Designing a minibinder against a Planctomycetaceae response regulatory domain protein

An isoleucine stands out on one strand of the target, a response regulatory domain-containing protein from Planctomycetaceae. The starting design, a 93-residue minibinder, gathers helical side chains around this isoleucine, pairs its third strand with the target's strand, and reaches across to a nearby target helix. The structures here are computed, and every gain or loss in binding is a prediction rather than a measurement.

Target sequence: MKHVAKENKITIDHKSYATTSESDSPQIGTPVESLQVLLTEDCPDQGRLYLGFLQMAGAEVTLECCGRSAVDVVRKTPKFFDVIVMDFQMPELDGIESTRQLRELGYGGPIIAMTAFGSEELKQSWFQAGCNEYLEKPLKKSELLVAVIHHMKV

Starting design: MKIRMRIDDVIEPGIVEVVDLEVNTLEEFRSEIRRTAENIPPEYENLRLILEYLAESELIREIFEDTKKGMQVQGRAIKGLSAFMIFLYLVDN

Computed backbone of the complex, before any changes:
Amino acid sequence: MKHVAKENKITIDHKSYATTSESDSPQIGTPVESLQVLLTEDCPDQGRLYLGFLQMAGAEVTLECCGRSAVDVVRKTPKFFDVIVMDFQMPELDGIESTRQLRELGYGGPIIAMTAFGSEELKQSWFQAGCNEYLEKPLKKSELLVAVIHHMKV
Amino acid sequence: MKIRMRIDDVIEPGIVEVVDLEVNTLEEFRSEIRRTAENIPPEYENLRLILEYLAESELIREIFEDTKKGMQVQGRAIKGLSAFMIFLYLVDN
Repeated sequence: MKHVAKENKITIDHKSYATTSESDSPQIGTPVESLQVLLTEDCPDQGRLYLGFLQMAGAEVTLECCGRSAVDVVRKTPKFFDVIVMDFQMPELDGIESTRQLRELGYGGPIIAMTAFGSEELKQSWFQAGCNEYLEKPLKKSELLVAVIHHMKV
Repeated sequence: MKIRMRIDDVIEPGIVEVVDLEVNTLEEFRSEIRRTAENIPPEYENLRLILEYLAESELIREIFEDTKKGMQVQGRAIKGLSAFMIFLYLVDN
């Protein structure tokens, strides 16, 4: 069972890169600036809000308003999305089932769950389906961004 | 040798700090990171705590050795609702 026990813990992940003789300066921007994010949210107002948070940090965001279209776009472009932010309550295909289908397709990137209704039972269902993080709405910008950044490669 | 440490805020994008560390040994490197932490403005308390943690961490030897070889080291550091990128590289001077 994966358990994030404390929000106050410090995590540091690092990577070393060879420098080029032409530049001598960092070539890589912030982790969010280079990301392709799939945001799945069926509420237009919430979609615009979370899209804005991610875009202000520099991410390229694709917004899908249902789980089926999210699964379909990943099927067509399996390596394109660096991270998926997945709402639970969506018509036809909910976020938990969408997550399960994405893992069955072989999507190996981080999937961050968002939900308005938290319970331990729902949380466990999300993780069993293959999500990497579980967030309760409403989210502040920092809450969404830290979750995204936490699960990215350096 | 001179190692430049650049620290960027990832939540509110921007450069927080650029400092040059004059060091020749691992212990000097550790000490310079502690000193940098002491000089972090109070509004960046989580960054100060991150740097204090880094200075005493097992990671610091590998980071120092890679930087000394002329590599660029990039770190992603998170505490609470704060996130930073830390870049370390040699400066020619």

Each mutant is made from, and compared with, the working design, meaning the best one so far. All substitutions are in the binder.

1. What happens with Glu12→Tyr/Gln72→Leu, in a loop and the third strand? Result: the mutant ranks far worse and is dropped. Glu12 forms a salt bridge with target Lys141, which the uncharged tyrosine only grazes. Leu72 keeps the glutamine's backbone pairing with target Tyr17 and its contact with Pro26. The lost charge pair is the likelier cause, though neither substitution is tested alone.

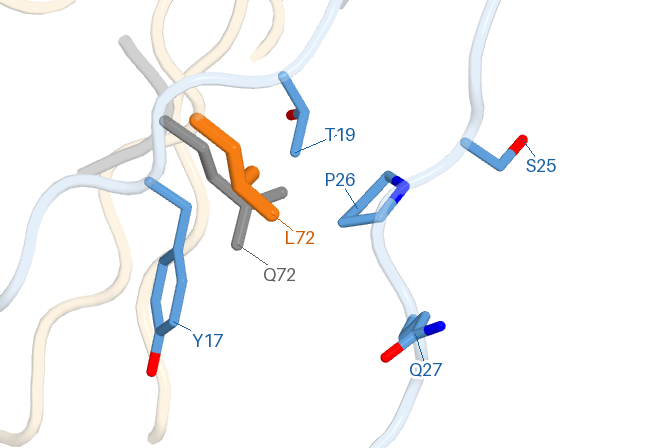
Gln72→Leu near target Tyr17 and Pro26, with the old side chain in gray, the new one in orange and target residues in blue. In every panel, a dashed line is a polar contact in that particular model; the description keeps to bonds found in a majority of the models.

2. How does Val10→Leu, which lengthens a loop side chain, fare? Result: it is predicted to bind more tightly and becomes the working design. Valine lies against target Pro31 and Ile149, while leucine keeps Ile149 and trades Pro31 for Thr30. The longer reach may fit this largely nonpolar patch better.

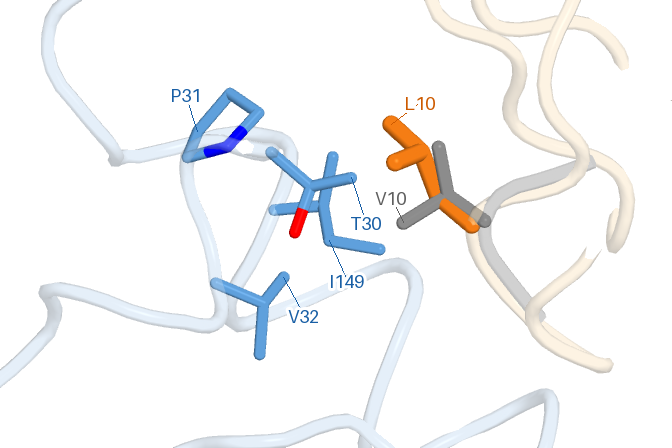
Val10→Leu with target Thr30, Pro31, Val32 and Ile149.

3. What does Leu54→Trp do in the second helix? Result: a much weaker binder is expected, so leucine stays. Leu54 rests on target Ile12, the strand isoleucine, and with tryptophan no reliable bound arrangement emerges. Both side chains are hydrophobic, which suggests that the indole ring is too large or the wrong shape.

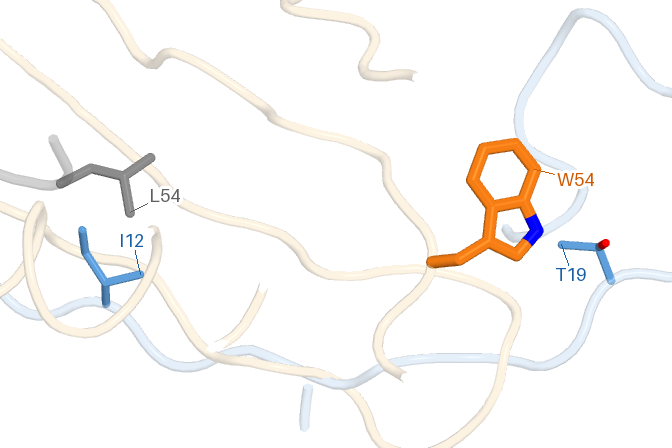
Leu54→Trp, overlaid on the working design's pose, with target Ile12 and Thr19.

4. And Glu12→Asp/Gln74→Arg, in a loop and the third strand? Result: this mutant ranks better, and both substitutions are carried forward. Asp12 preserves the salt bridge to target Lys141 with a shorter side chain. Arg74, like the glutamine, pairs its backbone with target Lys15 and lies against Tyr17. Elsewhere, binder Asp8 gains a contact with target Thr30, and binder Tyr89 loses one with target Asp24. These small shifts do not clearly explain the gain, and neither substitution can take sole credit.

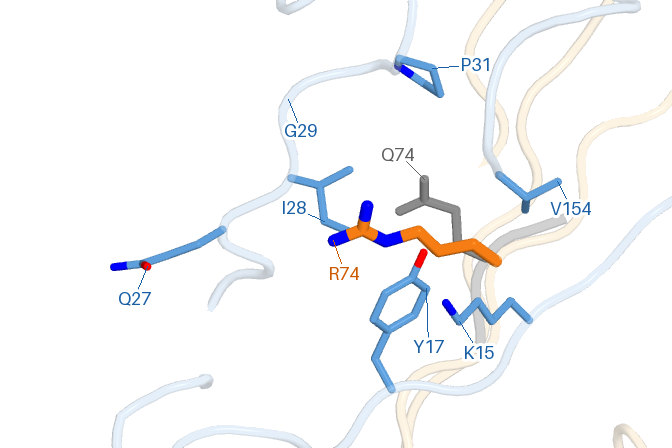
Gln74→Arg with target Lys15, Tyr17 and Ile28.

5. What follows from Arg76→Gln/Gly80→Lys, in the third strand and the loop after it? Result: predicted binding is far weaker, and neither is kept. Arg76 pairs with the backbone of target Asp13, forms a salt bridge with its side chain, and hydrogen-bonds to the backbone of target Ile149, His150 and Met152. Gly80 makes a backbone hydrogen bond with target Glu7. The mutant has no dependable placement on the target. Glutamine lacks arginine's charge and reach, and lysine adds bulk, so either could be responsible.

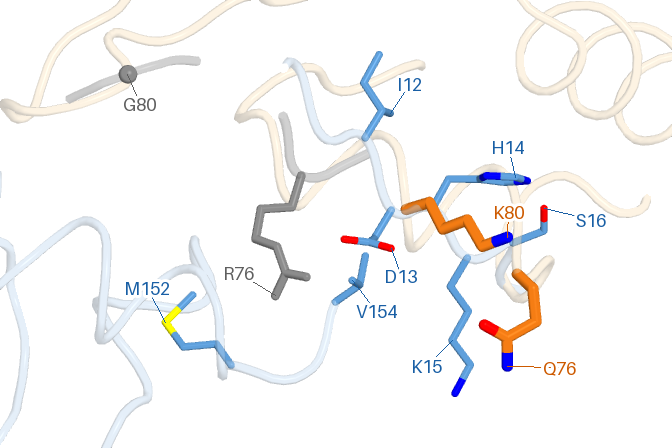
Arg76→Gln/Gly80→Lys, overlaid on the working design's pose, with target Asp13, Met152 and Val154.

6. How does the second helix respond to Ile50→Arg? Result: the mutant ranks far worse and is set aside. Ile50 only brushes target Ile10 and Ile12, yet with arginine the complex cannot be modelled with confidence. A long, charged side chain probably suits these hydrophobic surroundings poorly, and it may also disturb the binder's own packing.

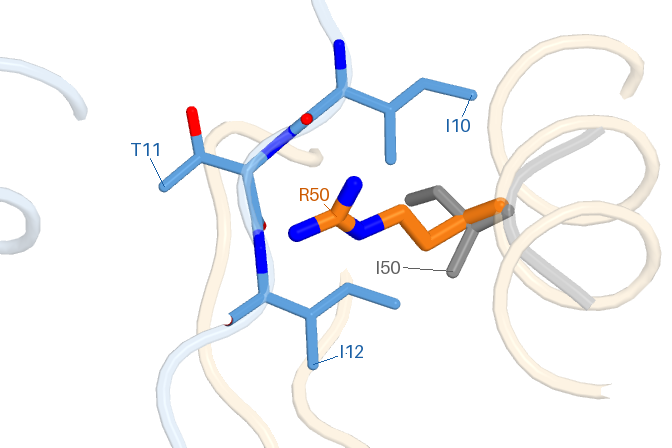
Ile50→Arg, overlaid on the working design's pose, with target Ile10, Thr11 and Ile12.

7. What about Met71→Asp, just before the third strand? Result: it is expected to bind much more weakly, and methionine remains. Met71 lies against target Ser16 and Tyr17, whereas the aspartate mutant finds no convincing position. A short carboxylate is presumably unable to cover the surface that a flexible, nonpolar side chain does.

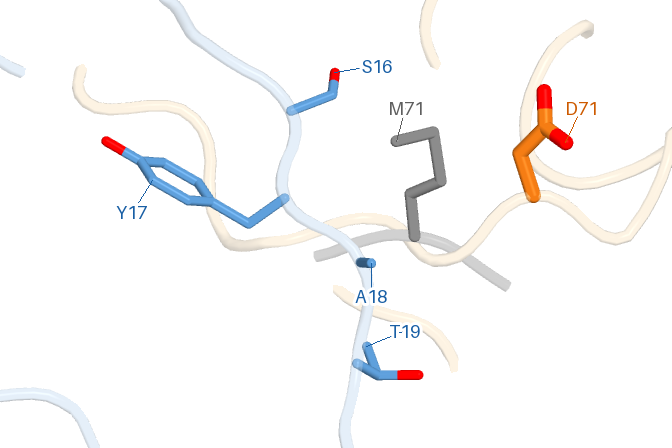
Met71→Asp, overlaid on the working design's pose, with target Ser16, Tyr17, Ala18 and Thr19.

8. Where does Pro13→Arg/Tyr53→Asn, in a loop and the second helix, lead? Result: the pair ranks far worse and is discarded. Pro13 touches target Ala57, and Tyr53 covers target Ile10 and Ile12. How the mutant would sit is uncertain. Replacing an aromatic ring with a small amide could uncover the isoleucines, and removing proline could loosen the loop, but the two effects cannot be separated.

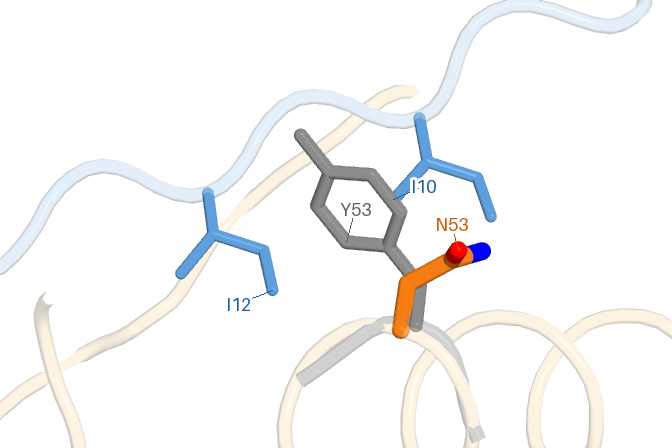
Tyr53→Asn, overlaid on the working design's pose, with target Ile10 and Ile12.

9. What is the effect of Leu81→Val, in the loop after the third strand? Result: a weaker binder is predicted, so leucine is retained. Leu81 contacts Ser142 and Glu143 on the target helix, but valine reaches only Ser142. Binder Asp8 and Leu10 also lose touch with target Thr30. Leucine's extra length seems to help seat this side of the binder.

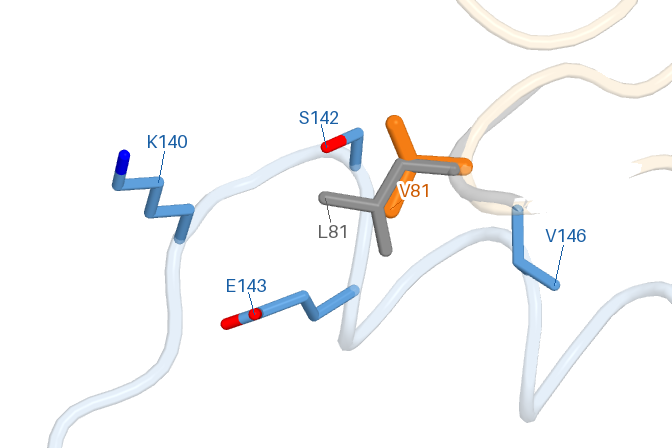
Leu81→Val with target Ser142, Glu143 and Val146.

10. How does Gly70→Leu play out in the loop before the third strand? Result: it ranks far below the working design, which is unchanged. Gly70 hydrogen-bonds through its backbone to target Thr19, and the leucine mutant yields no trustworthy complex. Glycine can adopt backbone angles that other residues resist, so this loop may need that freedom, or may have no room for a side chain.

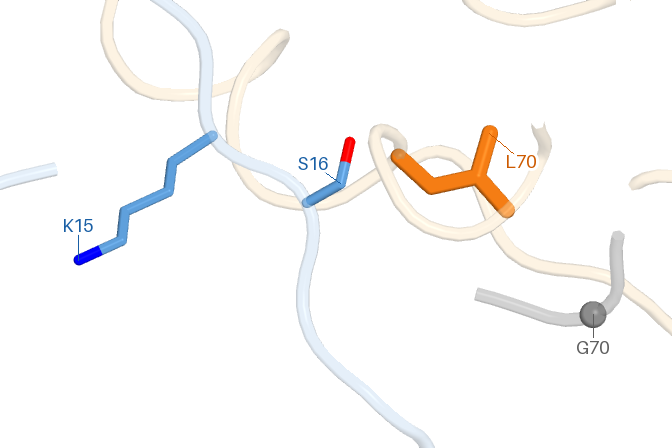
Gly70→Leu, overlaid on the working design's pose, with target Lys15 and Ser16.

11. What comes of Glu62→Tyr in the third helix? Result: binding is predicted to be much weaker, and glutamate stays. Glu62 has only a glancing contact with target His14, and tyrosine makes no lasting contact at all. Binder Arg76 stops packing against target His150, and binder Asp8 leaves target Thr30, while binder Tyr89 regains target Asp24. These changes do not readily account for so large a drop.

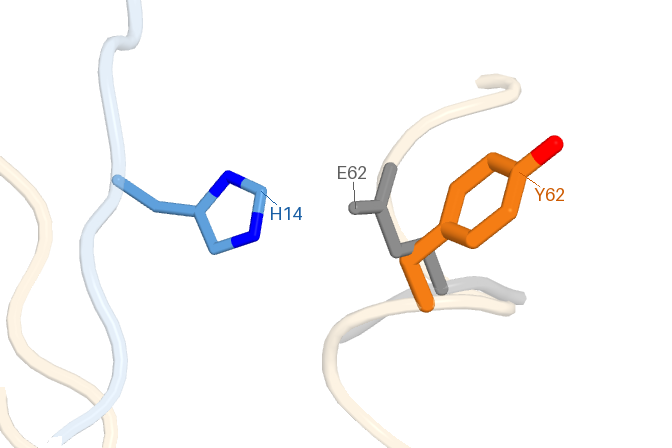
Glu62→Tyr with target His14.

12. What does Val73→Thr do in the third strand? Result: the mutant ranks far worse and is not kept. Val73 packs against target His14, and with threonine the bound arrangement becomes unreliable. The two side chains have nearly the same shape, with a hydroxyl in place of a methyl, so polarity is the likely problem. A buried hydroxyl is costly unless it finds a hydrogen-bond partner.

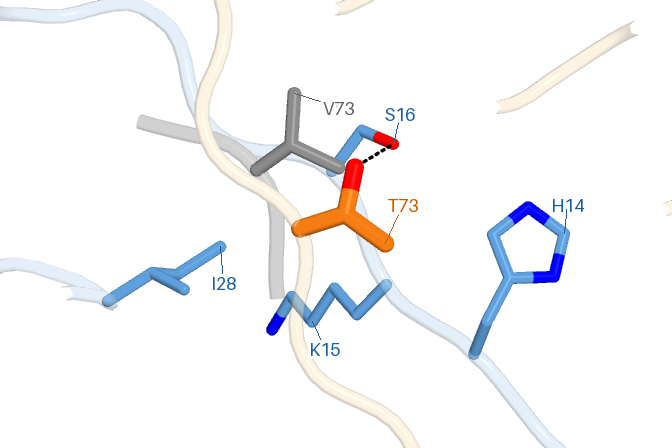
Val73→Thr with target His14, Lys15, Ser16 and Ile28.

13. And Lys79→Tyr, at the end of the same strand? Result: it ranks about level with the working design, which keeps its lysine. Lys79 hydrogen-bonds to the backbone of target Asn8 and lies against Ile10. Tyrosine also hydrogen-bonds to Asn8 and spreads over Asn8, Lys9 and Ile10, while binder Asp8 loses target Thr30. A positive charge appears unnecessary here, and the broader contact brings no net gain.

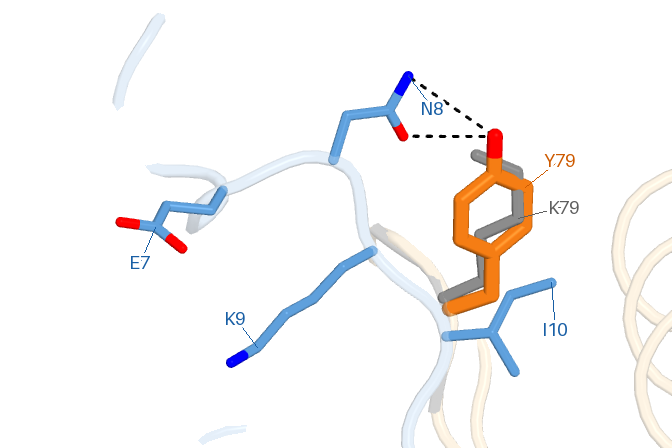
Lys79→Tyr with target Asn8, Lys9 and Ile10.

14. How does Gly80→Arg fare in the adjoining loop? Result: it is expected to be a far weaker binder, so glycine is retained. Gly80 pairs its backbone with target Glu7, but the arginine mutant cannot be placed with any certainty. The loop may depend on glycine's small size or flexibility. That suggests Gly80→Lys could have sufficed to undermine mutant 5, leaving the cost of Arg76→Gln unknown.

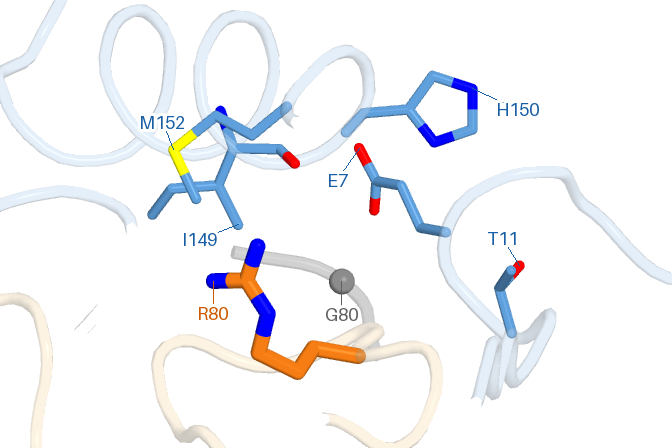
Gly80→Arg, overlaid on the working design's pose, with target Glu7, Thr11 and His150.

15. What happens with Lys79→Arg/Ala83→Ile, in the third and fourth strands? Result: this mutant ranks far worse, and both substitutions are dropped. Arg79 contacts target Asn8 and Ile10 much as lysine does. Ile83 adds target Val146 to alanine's contact with Ile149. However, binder Leu10 loses target Ile149 and gains Pro31, binder Pro13 leaves target Ala57, and binder Asp8 leaves target Thr30. Since position 79 tolerates tyrosine, crowding by Ile83 is the more plausible cause, though it is not tested alone.

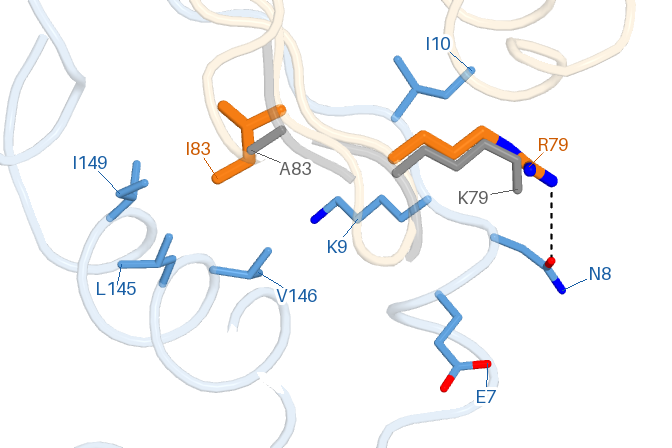
Lys79→Arg/Ala83→Ile with target Asn8, Ile10, Val146 and Ile149.

16. What does Ile78→Gln do in the third strand? Result: it is predicted to bind more weakly, and isoleucine stays. Both residues pair with the backbone of target Thr11 and touch His150. Glutamine adds hydrogen bonds to target His150 and the Val146 backbone, but gives up the packing against Ile149. The new bonds apparently do not repay the loss of nonpolar contact and the cost of stripping water from an amide.

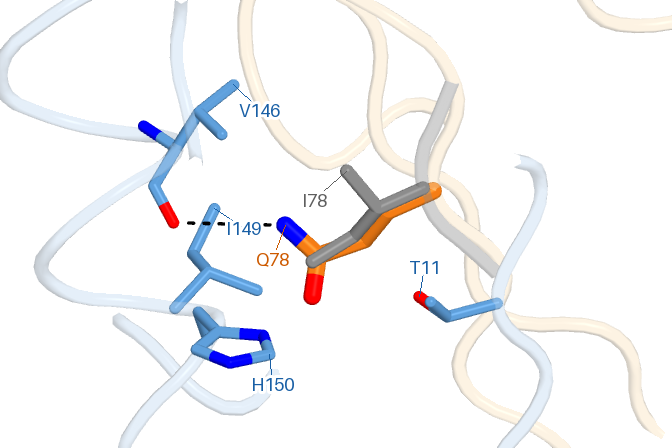
Ile78→Gln with target Thr11, Val146, Ile149 and His150.

The best design overall is mutant 4, carrying Val10→Leu/Glu12→Asp/Gln74→Arg. It ranks better than the starting design, and its interface is modelled with confidence.

Final design: MKIRMRIDDLIDPGIVEVVDLEVNTLEEFRSEIRRTAENIPPEYENLRLILEYLAESELIREIFEDTKKGMQVRGRAIKGLSAFMIFLYLVDN

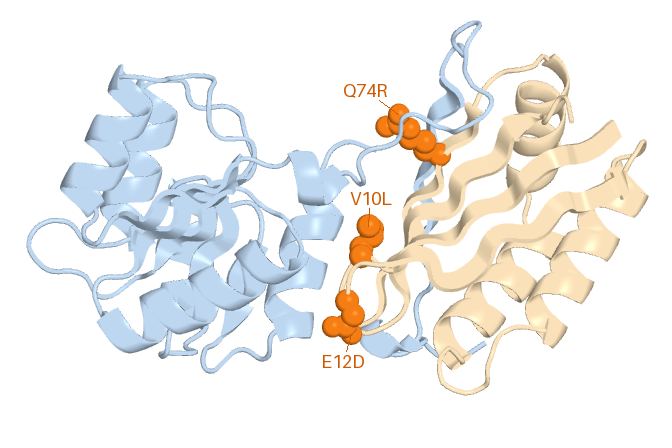
The whole final complex, with the target in pale blue, the binder in pale orange and side chains that differ from the start as orange spheres.

The predictions favor a binder that pairs its third strand with the target stretch from Thr11 to Tyr17, flanked by glycines at binder positions 70 and 80. Binder Arg76 links target Asp13 to the end of the target helix, and an acidic residue at binder position 12 meets target Lys141, although neither is changed on its own. Arginine at 74 is favored together with Asp12, and position 79 accepts lysine or tyrosine.

Elsewhere, the predictions favor well-fitted, largely nonpolar side chains. Binder Ile50, Tyr53 and Leu54 gather at target Ile12, Val73 meets target His14, and Met71 covers target Ser16 and Tyr17. Binder Leu10, Ile78 and the small Ala83 surround target Ile149, while Leu81 reaches target Ser142 and Glu143. The changes to avoid are charge or polarity at binder positions 50, 71, 73 and 78, a shorter side chain at 81, tyrosine at 62, and added bulk at 54, at either glycine and probably at 83.